Biochemist: The target is a DUF4174 domain-containing protein from Acetobacteraceae: MALGLMTLMGATQSPSRLVIVVGQPNDPRVIQQHATLDQDAAALRERDVVVRGMTPEAAQHEWPDPGDKPEVIFEVLLIGKDGGVKLRRTTPVASSEITRLIDTMPMRQREMK

The starting binder is an antibody Fv: VH: QVQLVQSGAEVKKPGSSVKVSCKASGGSIRKSLVSWVRQAPGQGLEWMGWIVPIYGTTNYAQKFQGRVIITADESSNTAYMELNSLKSEDTAVYYCAKRDWSPDFFFQPDDEELKEIWGQGTMVTVSS VL: DIVLTQTPLSLPVSLGDQASISCRSSQSLLTVNGYNALHWYLQKPGQSPKLLIYKASNRASGVPDRFSGSGSGTDFTLKISRVEAEDLGVYFCSQESYSQPVTFGAGTKLELK

Where do they meet?

Structural biologist: Numbering runs sequentially along each chain; H: and L: mark heavy and light, and target residues have no prefix. The heavy chain covers the Q24–N26 loop, T55 and strand residue R52. The light chain lies against helical residues from V30 to L44 and reaches V49 and V51 on the strand. Every structure and outcome here is computed, with no lab measurement behind it.

Biochemist: After H:D104T/H:L114I/L:Q100Y, does binding go down?

Structural biologist: Yes, sharply, in the prediction. H:D104 in CDR-H3 forms a salt bridge with R52 that threonine cannot make, while the other two positions start without steady contacts. No reliable pose emerges, so no single swap can be blamed.

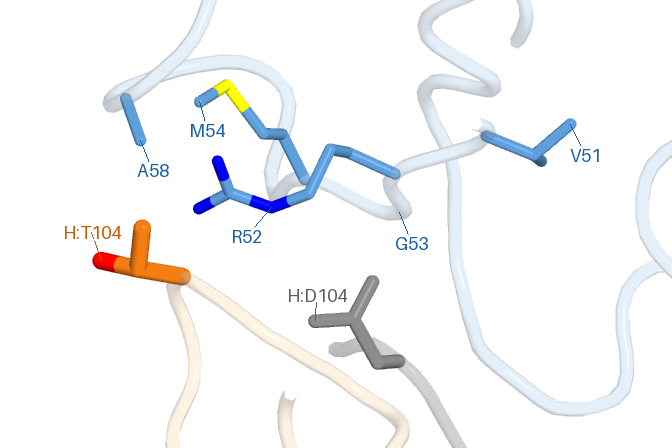
H:D104T laid onto the earlier pose near R52 and M54, with the old side chain gray, the new orange and target residues blue. Only one of the repeated predictions is pictured each time, with dashes for its possible hydrogen bonds; the text counts only contacts that most of the models share.

Biochemist: Is H:W101F/H:D104T tighter or looser than the baseline?

Structural biologist: Tighter, as modelled, and it becomes the baseline. The smaller ring of H:F101 still rests on P25. H:T104 trades the salt bridge for packing against M54, and H:P103 gains a backbone hydrogen bond with T55. Together, the swaps may seat CDR-H3 more snugly.

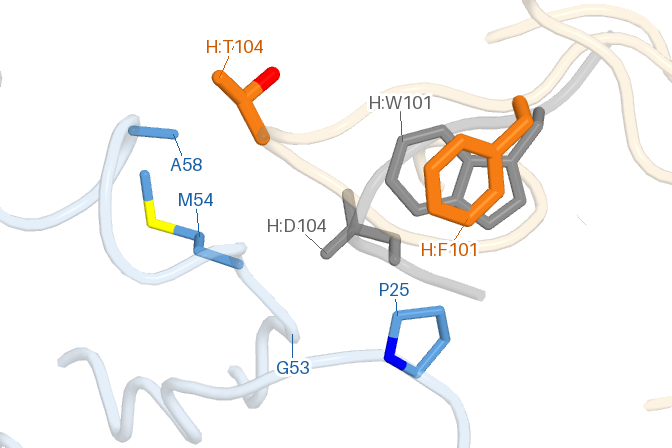
H:W101F/H:D104T near P25 and M54, with the old binder laid onto the new pose.

Biochemist: Would H:W50L/L:S99G bind more weakly or more strongly?

Structural biologist: More weakly, the prediction says. H:W50 in CDR-H2 covers P25 and N26, which leucine fails to reach. L:S99 in CDR-L3 sits against I31, H34 and A35, whereas glycine only grazes I31. Either loss of packing could matter.

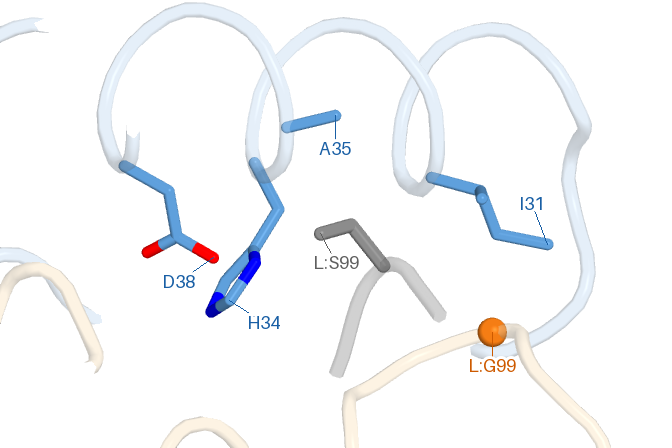
L:S99G beside I31, H34 and A35.

Biochemist: What would you anticipate from H:T104W/L:L30Y/L:S99M?

Structural biologist: A large predicted decline. The baseline residues lie against M54, R45 and the I31–A35 stretch, respectively. All three grow, so crowding is plausible, but there is no dependable pose to confirm it.

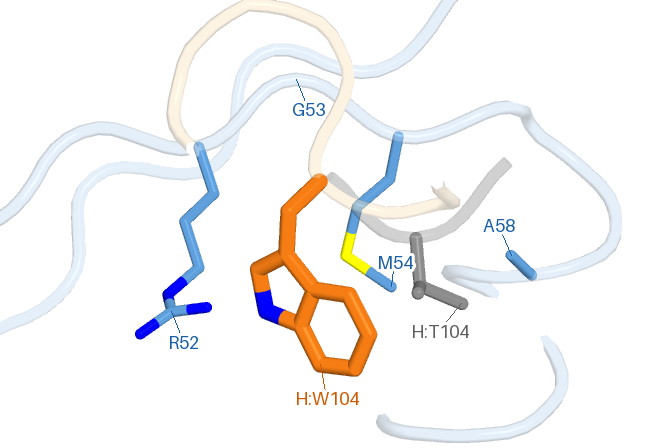
H:T104W laid onto the earlier pose near R52 and M54.

Biochemist: Does H:Y55W/H:F105W/H:F106I do anything to binding?

Structural biologist: Yes, it greatly weakens predicted binding. H:W55 adds Q24 and P25 to its T55 contact, and H:W105 stays on R52. But H:F106 spans P25, G53, M54 and T55 and makes a backbone hydrogen bond with G53, while isoleucine keeps only P25. Losing that broad ring is my leading suspect.

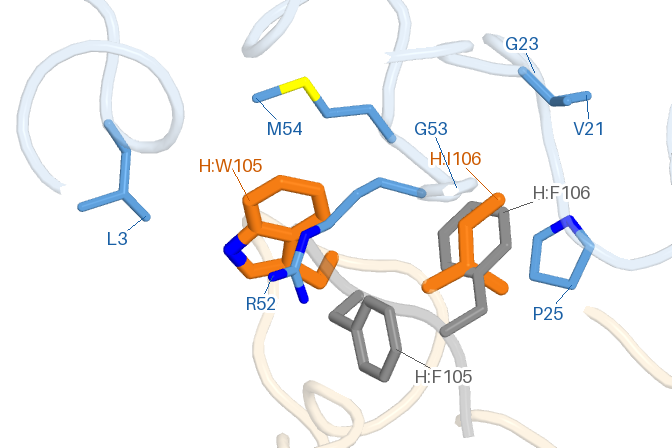
H:F105W/H:F106I near P25, R52, G53 and M54.

Biochemist: Should I worry about H:F105E/H:F106D/L:S99K?

Structural biologist: Yes, binding is predicted to worsen greatly, and no convincing pose forms. Two rings lying over R52–T55 and P25 become acids, and a long lysine replaces the serine by A35. Burying charges in these close contacts is probably costly.

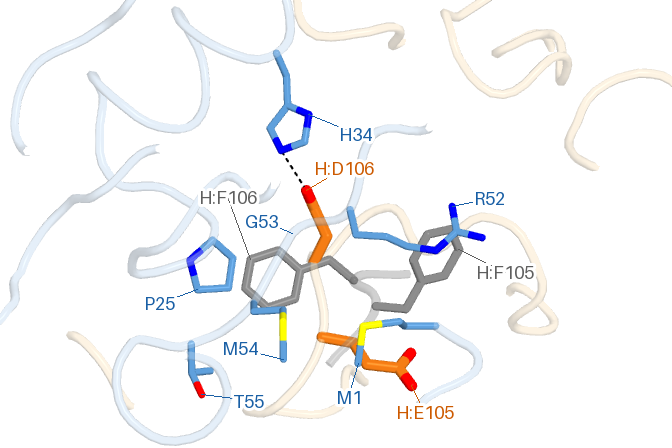
H:F105E/H:F106D near P25 and R52–T55.

Biochemist: With H:Y55D alone, does binding drop?

Structural biologist: Yes, steeply, as computed. This CDR-H2 tyrosine leans on T55; aspartate merely brushes Q24, and H:W50 loses N26 too. A short, charged side chain apparently cannot replace the ring's packing surface.

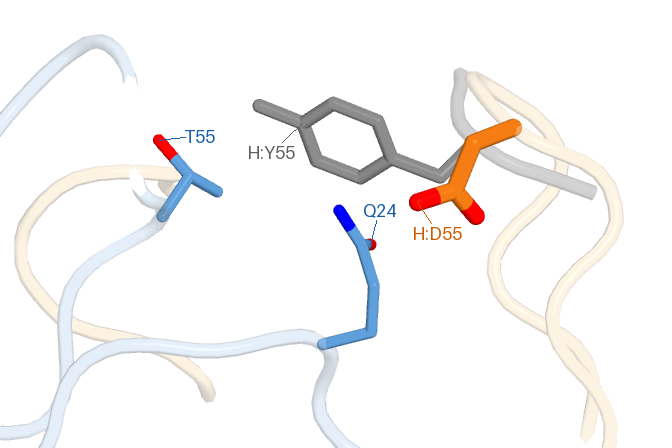
H:Y55D beside Q24 and T55.

Biochemist: Is L:Y98G/L:S99D a tighter or a looser binder?

Structural biologist: Far looser, by prediction. L:Y98 contacts P25, V30 and H34 and hydrogen-bonds to the P25 backbone, while L:S99 sits on the helix. The variant adopts a different pose, with L:G98 at M107 and L:D99 forming a salt bridge to R17 but approaching the like-charged D82. Plentiful new contacts need not mean a better interface.

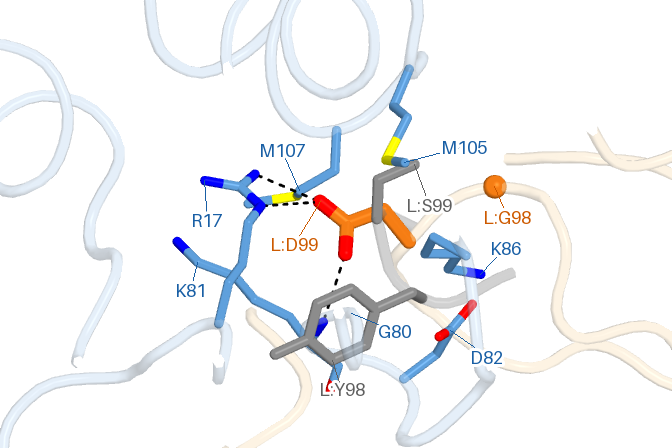
L:Y98G/L:S99D near R17, K81, D82 and M107, with the old binder laid onto the new pose.

Biochemist: Would L:Q100Y alone bind more weakly or more strongly?

Structural biologist: More strongly, the model suggests, so it joins the baseline. The CDR-L3 glutamine has no lasting contact, whereas tyrosine reaches I31, probably covering exposed hydrophobic surface. In CDR-L1, L:T31 and L:V32 engage D38 as contacts with R45 fall away. This swap is also in the first variant, so its company evidently matters.

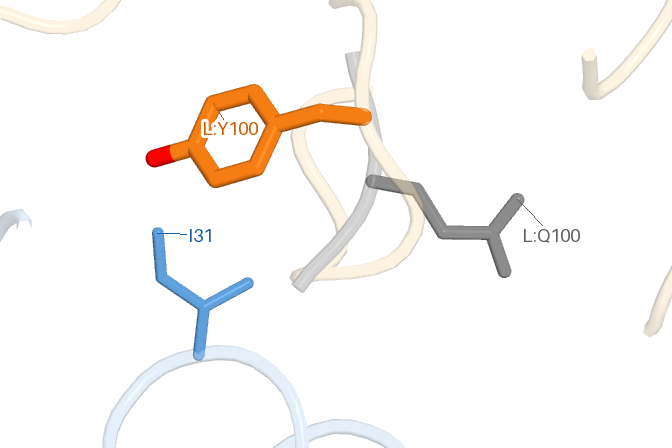
L:Q100Y beside I31.

Biochemist: What do you expect from H:V34I/H:E112D/H:L114I?

Structural biologist: Essentially no predicted change, so the baseline stays. These conservative swaps make no steady target contact before or after. A salt bridge appears between H:D110 and R52, without evident benefit.

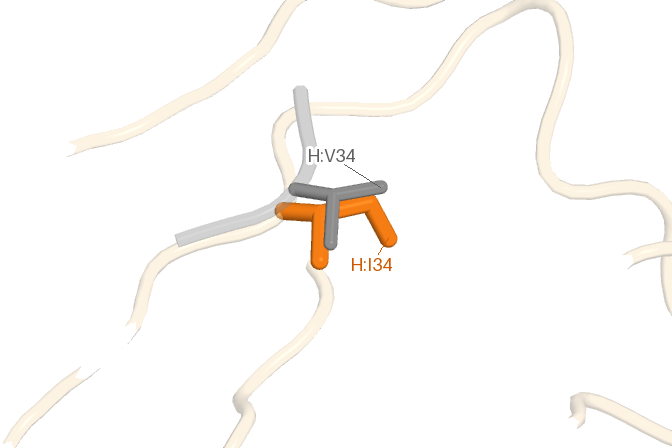
H:V34I, with no target residue close enough to draw.

Biochemist: Does H:V52I/H:Y55D affect binding at all?

Structural biologist: Yes, it is computed to weaken it severely. Position H:52 loses its faint touch on P25, and H:D55 again gives up T55. The pose shifts, and L:Y100 leaves I31. Judging by its earlier effect, the aspartate could account for this.

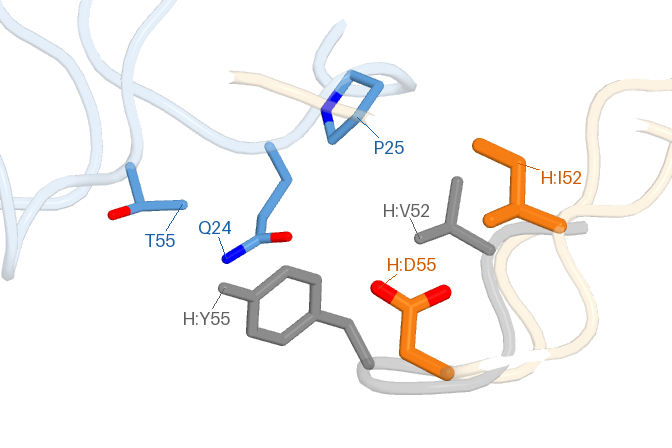
H:V52I/H:Y55D near Q24, P25 and T55.

Biochemist: Is H:Y55D alone a concern on the current baseline?

Structural biologist: Yes, predicted binding is much worse. With the ring on T55 gone, no trustworthy pose remains. Having L:Y100 does not compensate.

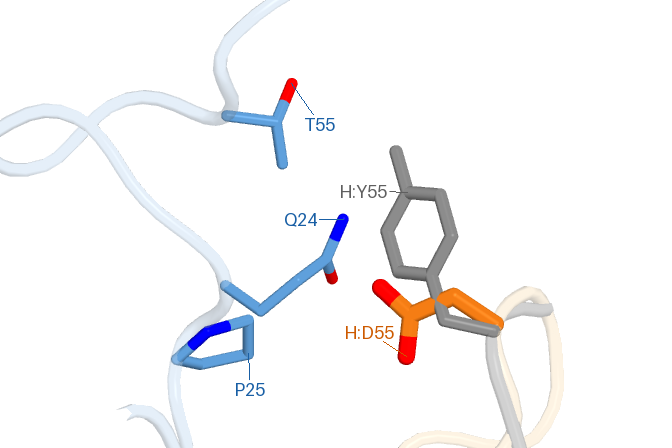
H:Y55D laid onto the earlier pose near Q24 and T55.

Biochemist: After H:Y55D/H:P109T, does binding fall?

Structural biologist: Yes, a long way in the model, again without a reliable pose. H:P109 in CDR-H3 has no steady target contact, and replacing it does not offset losing the tyrosine on T55.

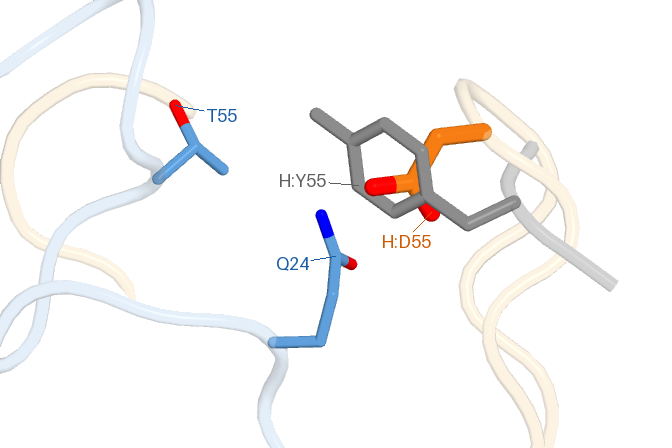
H:Y55D near Q24 and T55.

Biochemist: Is H:T57S/H:P109T/L:V102I tighter or looser?

Structural biologist: Tighter, as predicted, and all three swaps enter the baseline. H:S57 keeps threonine's contact with N26, and the other two positions stay off the target. Elsewhere, H:Y55 adds Q24, and H:T104 rests on M54 and gains a backbone hydrogen bond to R52. The loops may settle better, but the contacts don't reveal which swap is responsible.

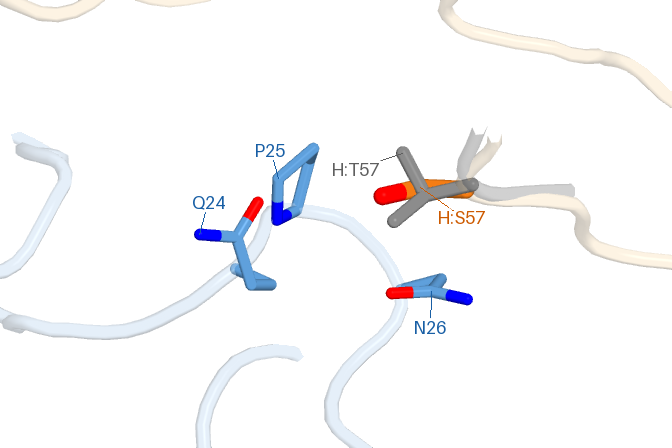
H:T57S beside Q24, P25 and N26.

Biochemist: Would L:T31D bind more weakly or more strongly?

Structural biologist: Much more weakly, in the prediction. L:T31 sits against D38, while aspartate only skims D38, A41 and R45. Repulsion between the two acids is the likely reason.

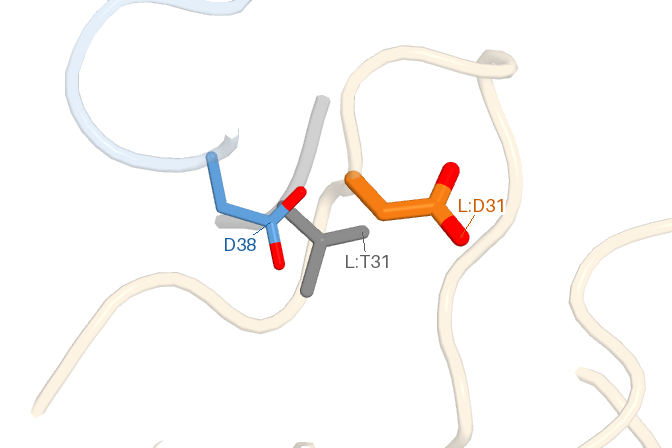
L:T31D beside D38.

Biochemist: What would you anticipate from H:S57G/H:F106L/L:G34K?

Structural biologist: A predicted decline, so the baseline stands. H:G57 hardly reaches N26, and H:L106 keeps P25 and G53 but loses M54 and T55. L:K34 lies against R45, bringing positive charges together, and the CDR-L1 contacts with D38 fade. Any of these could contribute.

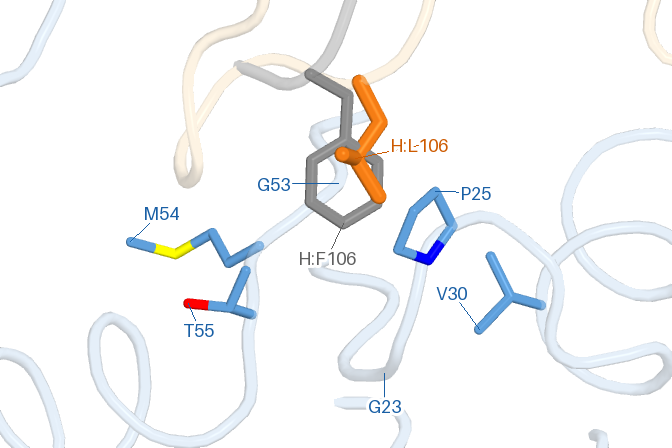
H:F106L near P25, G53, M54 and T55.

Biochemist: Which design is best overall?

Structural biologist: The one carrying H:T57S/H:W101F/H:D104T/H:P109T/L:Q100Y/L:V102I, which has a confidently modelled interface and is predicted to bind far better than the start: VH: QVQLVQSGAEVKKPGSSVKVSCKASGGSIRKSLVSWVRQAPGQGLEWMGWIVPIYGSTNYAQKFQGRVIITADESSNTAYMELNSLKSEDTAVYYCAKRDFSPTFFFQTDDEELKEIWGQGTMVTVSS VL: DIVLTQTPLSLPVSLGDQASISCRSSQSLLTVNGYNALHWYLQKPGQSPKLLIYKASNRASGVPDRFSGSGSGTDFTLKISRVEAEDLGVYFCSQESYSYPITFGAGTKLELK

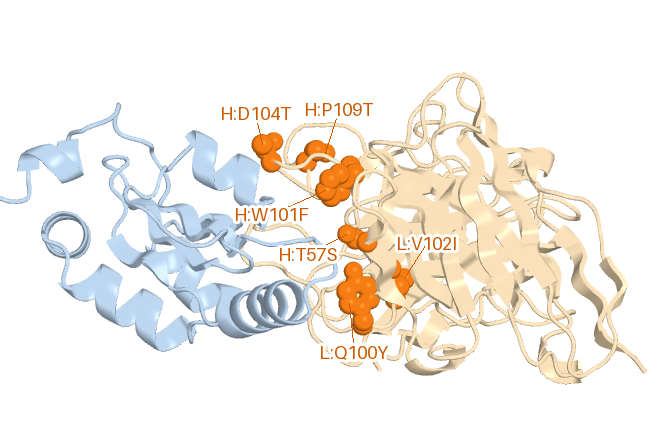
The final complex, with the target pale blue, the binder pale orange and the changed side chains as orange spheres.

Biochemist: So what does this target want from a binder?

Structural biologist: The predictions favor aromatic rings around P25 and R52–T55: H:W50, H:Y55, H:F101, H:F105 and H:F106. The evidence is firmest for H:Y55, since the others change only in combinations. Small polar residues suit H:57 by N26 and H:104 by M54, and the original salt bridge to R52 appears dispensable.

On the helical side, they favor tyrosines at L:98 and L:100 over I31, serine at L:99 and neutral threonine at L:31 facing D38. L:V32, never varied, fills the hydrophobic patch of L37, A41, L44, V49 and V51, with L:N33 hydrogen-bonding to the V51 backbone.

They argue against aspartate at H:55 or L:31 and, less directly, against giving up the rings at H:50, H:106 or L:98, or crowding H:104 and L:99 with large side chains.